Designing an antibody Fv against a TonB C-terminal domain

Our target is a TonB C-terminal domain-containing protein from unclassified Candidatus Rokubacteria.

Target sequence: MAGTRHTALAAPTPAPAESGAAYGGYLAEVRRRIQEALRYPQAARRRGLSGTVQIEILIEPDGAIGGVTLATSSSHRLLDEAALDTVRRLAPTPFPADLIRRPLRVKLPVVFELR

Starting heavy chain (HC) and light chain (LC), each numbered sequentially: VH: EVQLQESGPSLVKPSQTLSLTCSVTGDSITSQYWSWIRKFPGNKLEYMGYINLGGNTYYHPSLKSRISITRDTSKNQHYLQLSSVTTEDTATYYCANRRGEYWGEGTLVTVSA VL: DIVLTQSPATLSVTPGDSVSLSCRASQSIDGALHWYQQKSHESPRLLIKYATERLSGIPSRFSGSGSGTDFTLSINSVETEDFGMYFCQQKYDSISTFGGGTKLEIK

The two are predicted to dock like this:
């Protein structure tokens, strides 16, 4: 009664350096949408916590976030969890029509600044 | 190891709501996107929809008025509801992760008076 | 909807033969195509993702090629365990679609 099991650890196609230039505008838009959707946790704001969370995301060809992991902690669990939760809820970011749709694995900063 | 298992009634009457459960072990349901797919008699596959990491849902346009995909993170389960069924909804229903790496065994649901 | 047309509908072969299965998309889907195998009484099994990337544990006799609208799954030296249905799936759109399938059967 077990479901079909595959070895899912095969490496997805990484985002190579030469493709980074072609996708820079798209990735800037993804980061912008993450920052716009970001909610500063009330408990973190009251404690004056700030910092940058580095996340690693997999973007699928339809623009959906296929996965997100913490790459570098902000040193504050509240900020890290807020960043991850924001990305998990993100709607797909469409690729521009003239850009080849392919899976992208990238690291992006999520910035928490007071003011 | 990730395992998926569909459960629910195998017979549903026309006009009723089909309700299925996908139970997931070996991973948290908040770590992946989860899909429902059905296979009609004659080997035609239809992608019904999915629920993303944060609980937002996306549905096939032909099903949008009748379908609901939900989840219960405390039980590590996600659910399919399909309302107002007809005999044309007779199919084997699968749950799977959206990337297609893990599938349940499938459950045949027959819609018959 | 993006329509995927698989051909032929049925391939009858003897073990040891090499075969090619076609999947054609109604519009360019770049490389966003997956191939699945489904044997009798089993769930679909992902073989190839993104047109060419074979999953770990899939025998090297399976390979995928193509981009844009024309895609091919190749099986070099078919084995008896390979008989069954083969489906392609596009991953270009948020709601994907599947091809109609190719049945690989013993001659």
């Amino acid at each position: 009664m077990a479901g079909t099991r595959h070895t899912a650890l095969a490496a997805p196609t990484p985002a190579p350096a030469e493709s980074g230039a072609a996708y820079g505008g798209y990735l800037a838009e993804v980061r912008r949408r993450i920052q716009e959707a970001l909610r500063y946790p009330q408990a973190a704001r009251r404690r004056g916590l700030s910092g940058t969370v580095q996340i690693e995301i997999l973007i699928e060809p339809d623009g959906a976030i296929g996965g997100v992991t913490l790459a570098t902690s902000s040193s504050h669990r509240l900020l890290d969890e807020a960043a991850l939760d924001t990305v998990r809820r993100l709607a797909p970011t469409p690729f521009p029509a003239d850009l080849i749709r392919r899976p992208l694995r990238v690291k992006l900063p999520v910035v928490f600044e007071l003011r | 190891e990730v395992q998926l298992q569909e459960s629910g009634p195998s017979l549903v009457k026309p006009s009723q709501t089909l309700s299925l459960t996908c139970s997931v072990t070996g991973d948290s349901i908040t770590s992946q996107y989860w899909s429902w797919i059905r296979k009609f008699p004659g080997n035609k596959l239809e992608y019904m929809g999915y629920i993303n990491l944060g609980g937002n849902t996306y549905y096939h346009p032909s099903l949008k008025s009748r379908i609901s995909i939900t989840r219960d993170t405390s039980k590590n389960q996600h659910y399919l509801q399909l309302s107002s069924v007809t005999t044309e909804d007779t199919a084997t229903y699968y749950c799977a992760n959206r990337r297609g790496e893990y599938w349940g065994e499938g459950t045949l649901v027959t819609v018959s008076a | 909807d993006i329509v995927l047309t698989q051909s032929p509908a049925t391939l009858s072969v003897t073990p040891g033969d090499s075969v090619s299965l076609s999947c054609r998309a109604s519009q360019s889907i770049d490389g966003a195509l997956h191939w699945y195998q489904q044997k009798s009484h089993e769930s679909p099994r992902l073989l190839i993702k993104y047109a060419t990337e074979r999953l770990s544990g899939i025998p090297s006799r399976f390979s995928g090629s193509g981009s844009g609208t024309d895609f091919t799954l190749s099986i070099n030296s078919v084995e008896t365990e390979d008989f069954g249905m083969y489906f392609c799936q596009q991953k270009y759109d948020s709601i994907s679609t599947f091809g109609g399938g190719t049945k690989l059967e013993i001659k």

Every structure and binding outcome here is a computed prediction, with nothing measured.

We begin with HC T30V+G54Q, and introducing this pair is predicted to lower binding sharply. HC T30 only grazes target R88, while HC G54 forms a backbone-to-backbone hydrogen bond with it. The candidate has no reliable pose. That close approach may need a glycine, though we cannot separate the two mutations.

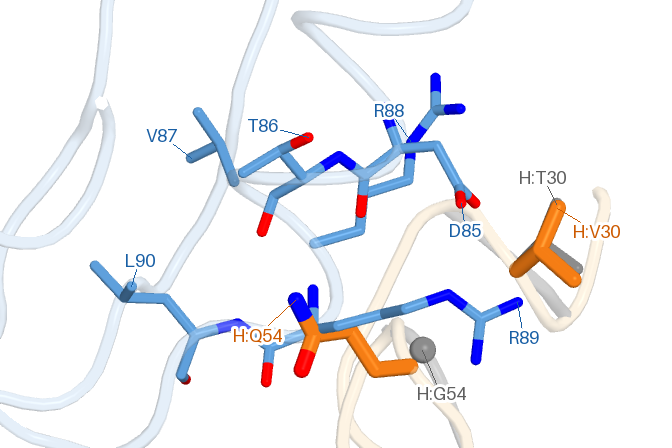
HC G54Q+T30V overlaid on the earlier pose near target R88, with old side chains gray, new ones orange and target residues blue. In every panel, a dashed line is a polar contact in that particular model; only those that persist from model to model count as bonds in the text.

The HC N52R+Y102N variant is predicted to bind more weakly than the working design. Where HC N52 brushes target R88, R89 and L90, the arginine hydrogen-bonds to the L90 backbone. But the pose shifts, and HC N56 loses its bond to the target R89 backbone. HC 102 makes no stable contact either way, so the trade of bonds is a plausible, unproven cause.

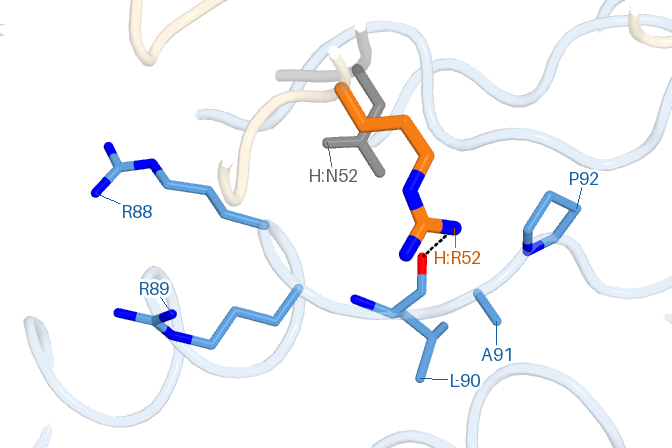
HC N52R beside target R88, R89 and L90.

Following LC D30Y, the binder is expected to bind far more weakly. LC D30, in the first LC loop, rests against target I100 and hydrogen-bonds to the R101 backbone. With tyrosine, no convincing pose emerges. Either the added bulk or the lost charge could be responsible.

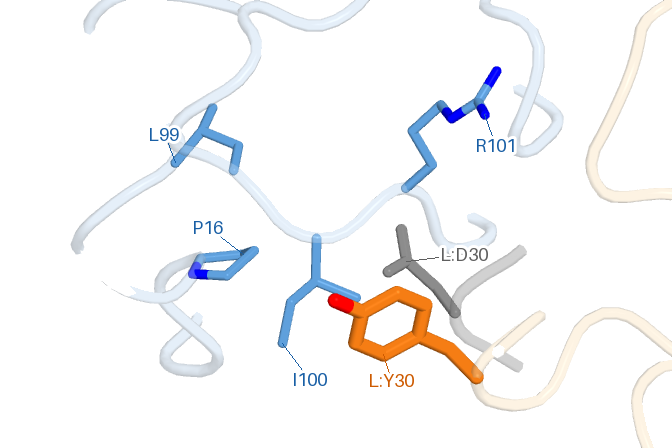
LC D30Y beside target I100 and R101.

Adding LC S56R should make little difference to predicted binding. The pose moves, but neither serine nor arginine holds a steady target contact, which probably explains the indifference. We keep the starting design.

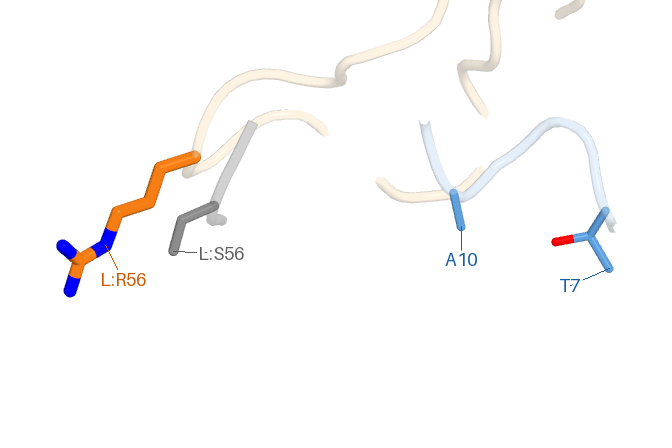
LC S56R with target T7 and A10.

Introducing LC D30N is predicted to lower binding greatly. Asparagine keeps both the packing on target I100 and the bond to the R101 backbone, in a shifted pose, so those contacts don't explain the drop. Since the two side chains are nearly the same size, we can infer that negative charge matters beside this target arginine.

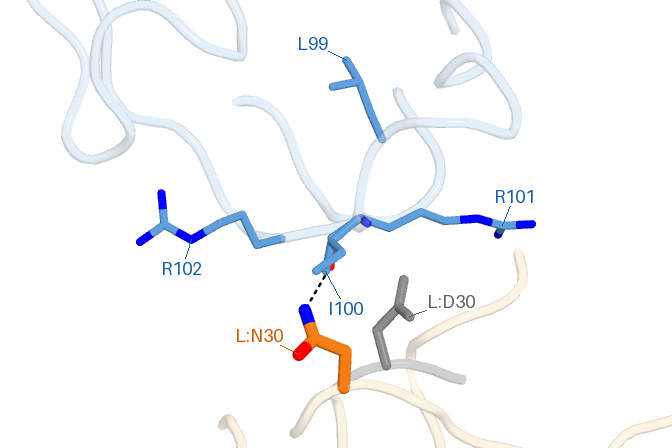
LC D30N beside target I100 and R101.

The HC N56L+LC D30V variant is expected to bind much more weakly than the working design. HC 56 exchanges its hydrogen bond to the target R89 backbone for packing on A91. LC 30 still touches target I100 but loses its bond to R101. In the altered pose, LC D93 gains a salt bridge to target R101 and LC S94 meets target D62, apparently without compensating. The result fits a need for charge at LC 30, although either mutation could contribute.

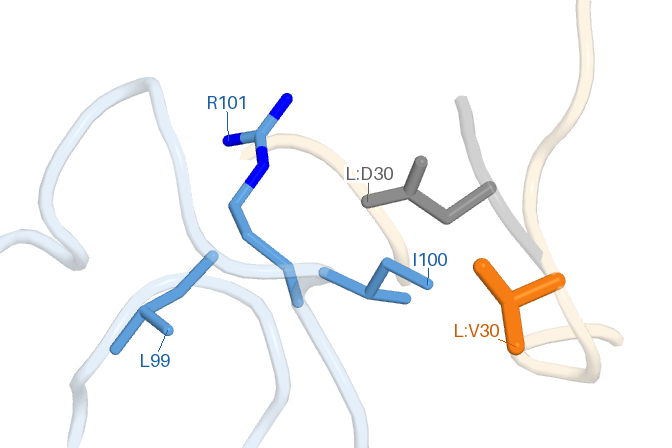
LC D30V beside target L99, I100 and R101.

Following LC Y92H, the binder is modelled to bind more weakly. In the third LC loop, LC Y92 lies against target R101 and hydrogen-bonds to it, partly through its own backbone. Histidine preserves all of this as the pose shifts, so the contacts offer no clear explanation.

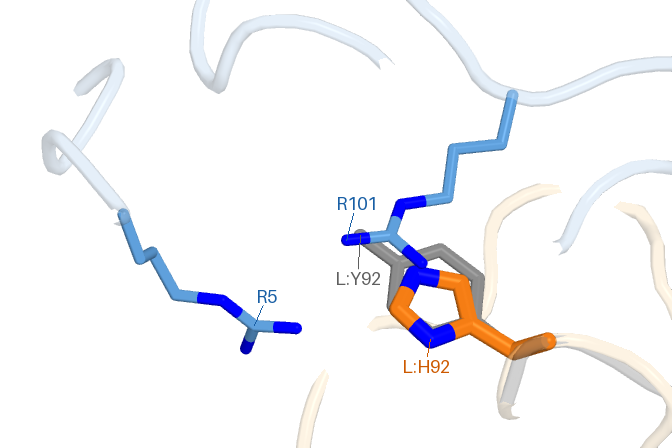
LC Y92H with target R5 and R101, the old binder overlaid on the new pose.

Adding HC T30E+G54D should make predicted binding far weaker. Acids might seem natural partners for target R88, which both original residues touch, yet the prediction finds no dependable pose. Again we have replaced the backbone-bonded glycine, and again HC 30 changes with it, so the blame stays shared.

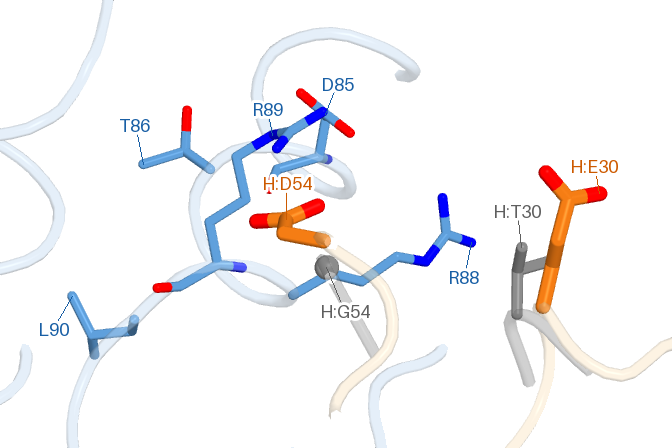
HC G54D+T30E overlaid on the earlier pose near target R88 and R89.

Introducing HC N52D+LC K91R is predicted to cut binding steeply. HC N52 lightly touches target R88 through L90, and LC K91 skims target E60, P61 and D62. Both new charges look complementary on paper, but the complex no longer settles into a credible arrangement. Such light contacts don't tell us why.

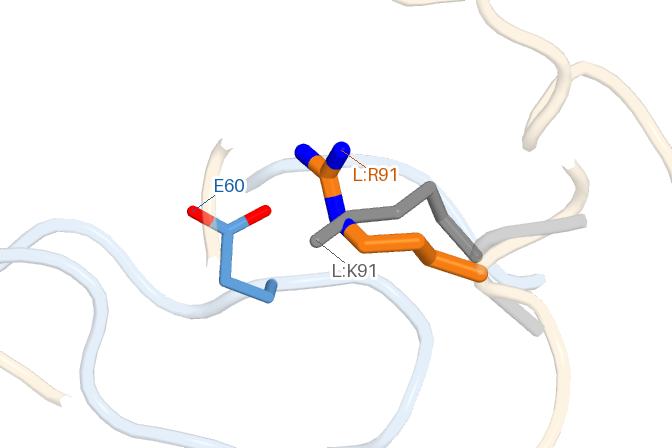
LC K91R beside target E60.

The LC E53F variant is predicted to show weaker binding than the working design. The glutamate, in the second LC loop, has no lasting target contact. Phenylalanine reaches target P14, near the N-terminus, and the pose changes. That extra hydrophobic contact may come at the expense of the fit elsewhere.

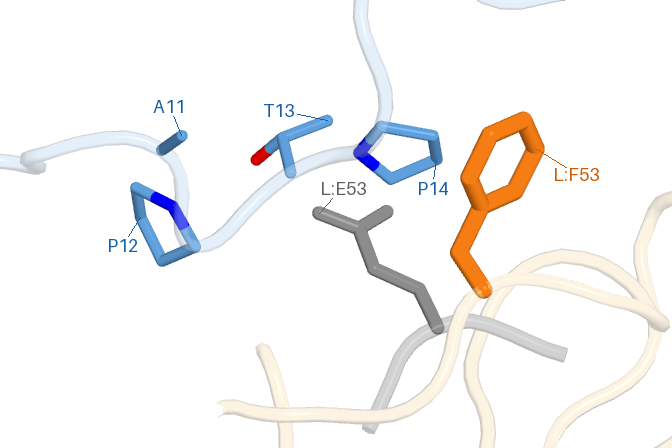
LC E53F beside target A11 through P14.

Following LC Y50P+E53D, the binder is expected to bind far more weakly. LC Y50 sits against target P61 and P103, whereas LC E53 has no steady partner, and the candidate yields no trustworthy pose. Aromatic rings pack well on prolines, making the lost tyrosine the likelier cause, though it is not tested alone.

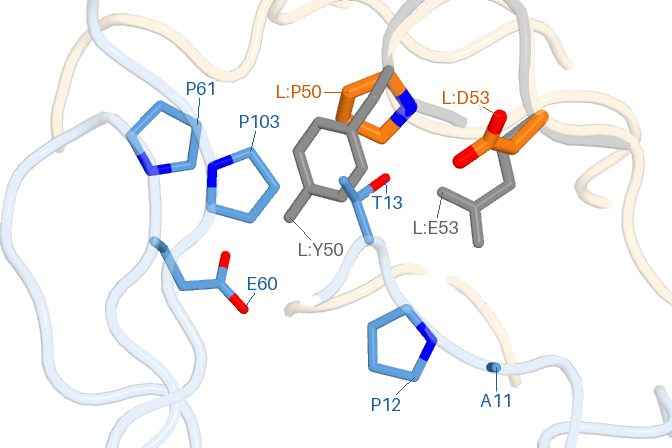
LC Y50P+E53D overlaid on the earlier pose near target P61 and P103.

Adding HC L53F+LC Y50L is expected to weaken binding severely. HC L53 normally leans on target R88, and LC Y50 covers target P61 and P103. With both replaced, the pose is too uncertain to read. Crowding from the new ring, loss of the old one, or both could account for it.

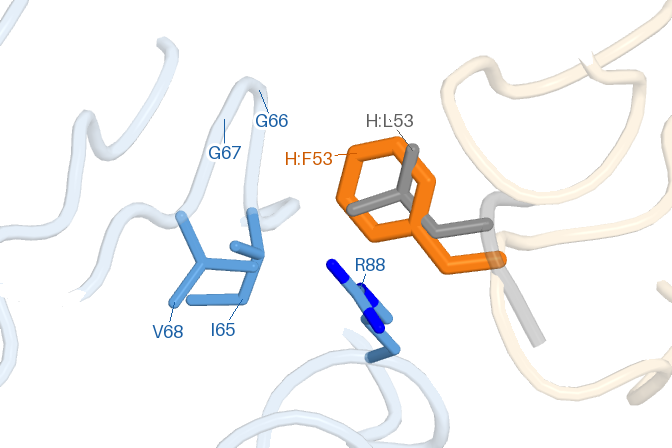
HC L53F beside target I65 through V68 and R88.

Introducing HC E101T is predicted to leave binding about intact. This position in the third HC loop has no consistent target contact before or after, despite some movement of the pose. Our working design is still the starting one.

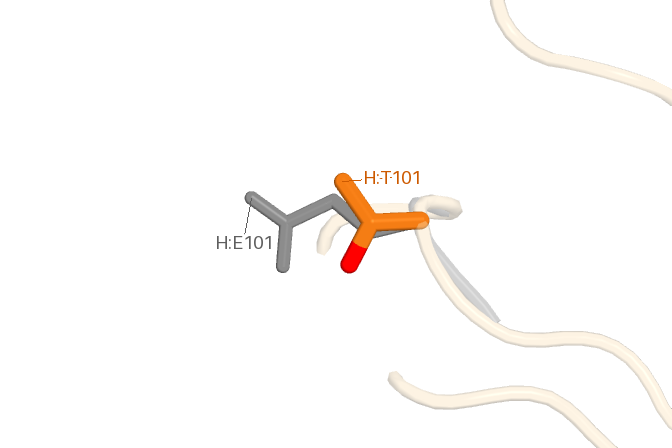
HC E101T, the old binder overlaid on the new pose, with no target residue close enough to draw.

The HC L53M variant is expected to bind more strongly than the working design. Leucine packs only on target R88. In an adjusted pose, methionine keeps that contact and also reaches target I65, G67 and V68. Its flexible, unbranched side chain seems able to lie between the R88 helix and the neighboring strand, where glycine leaves room. We carry this mutation forward.

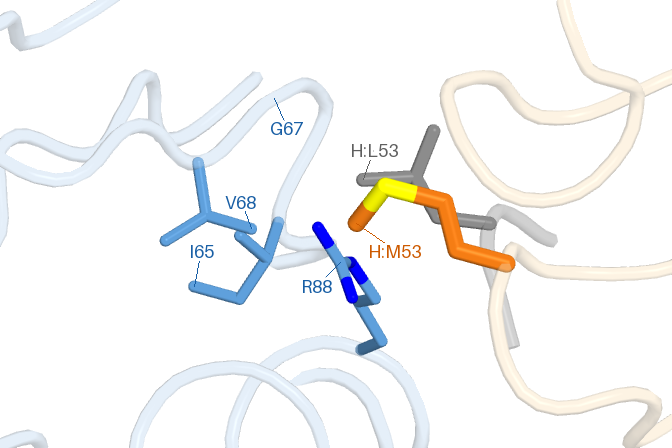
HC L53M beside target I65, G67, V68 and R88.

Following HC Y33P+LC Y92L, the binder is predicted to bind far more strongly. HC Y33 packs on target A64 and I65 and hydrogen-bonds to the I65 backbone; proline gives these up and rests on G66. At LC 92, leucine loses the backbone hydrogen bond to target R101 but still packs there, and adds target P61.

The effects spread. HC M53 gains target G66, HC R99 packs on target L58, and the LC S28 backbone bonds to target R101, while HC R98 loses its salt bridge to target E60. Smaller side chains may let the surfaces nest more closely, but we cannot credit either mutation alone. Both join the working design.

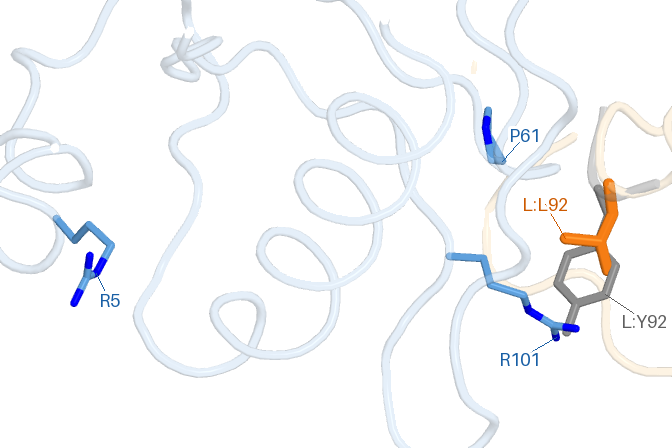
LC Y92L with target R5, P61 and R101.

Adding HC M53Y should make modelled binding much weaker. Tyrosine stays on target R88 and hydrogen-bonds to the G66 and G67 backbone, but gives up methionine's packing along I65 through V68. As the pose shifts, HC P33 leaves target G66, and HC G54 and N56 lose their bonds to target R88 and R89. A rigid ring probably fits poorly here, consistent with the earlier phenylalanine pair. We keep methionine.

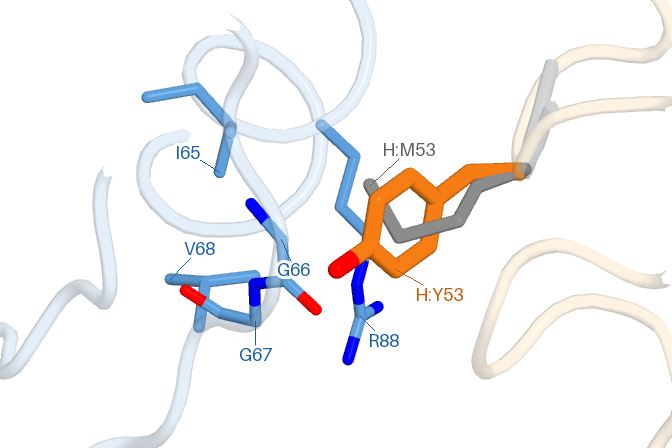
HC M53Y near target I65 through V68 and R88, the old binder overlaid on the new pose.

The best design overall carries HC Y33P+L53M and LC Y92L. It has a confidently modelled interface and is predicted to bind far more strongly than the start.

Final sequences: VH: EVQLQESGPSLVKPSQTLSLTCSVTGDSITSQPWSWIRKFPGNKLEYMGYINMGGNTYYHPSLKSRISITRDTSKNQHYLQLSSVTTEDTATYYCANRRGEYWGEGTLVTVSA VL: DIVLTQSPATLSVTPGDSVSLSCRASQSIDGALHWYQQKSHESPRLLIKYATERLSGIPSRFSGSGSGTDFTLSINSVETEDFGMYFCQQKLDSISTFGGGTKLEIK

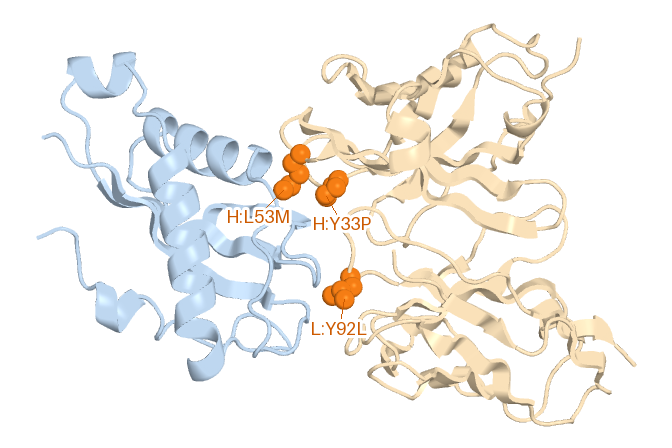
The final complex, with the target pale blue, the binder pale orange and the changed side chains as orange spheres.

So what does this target want? Between its I65 to V68 stretch and R88, the predictions favor a flexible hydrophobic methionine at HC 53. They favor compact HC P33 on target G66 together with aliphatic LC L92 on target P61 and R101. Beside target R101 they favor aspartate at LC 30, which forms a salt bridge in the final model.

Other contacts look worth keeping, though none is tested by a single mutation. HC G54 and N56 bond to the target backbone at R88 and R89. The rings of HC Y58 and LC Y50 cover target prolines, P92 for the first and P61 and P103 for the second, with LC Y50 also bonding to target E60. HC R98 pairs with target D62, and HC R99 bonds to the target G66 backbone.

The predictions argue against aromatic rings at HC 53 and LC 53, histidine at LC 92, neutral residues at LC 30, and the tested pairs that replace HC N52, HC G54 or LC Y50. They give little reason to alter LC S56 or HC E101, and they favor a new contact mainly when the surrounding fit survives it.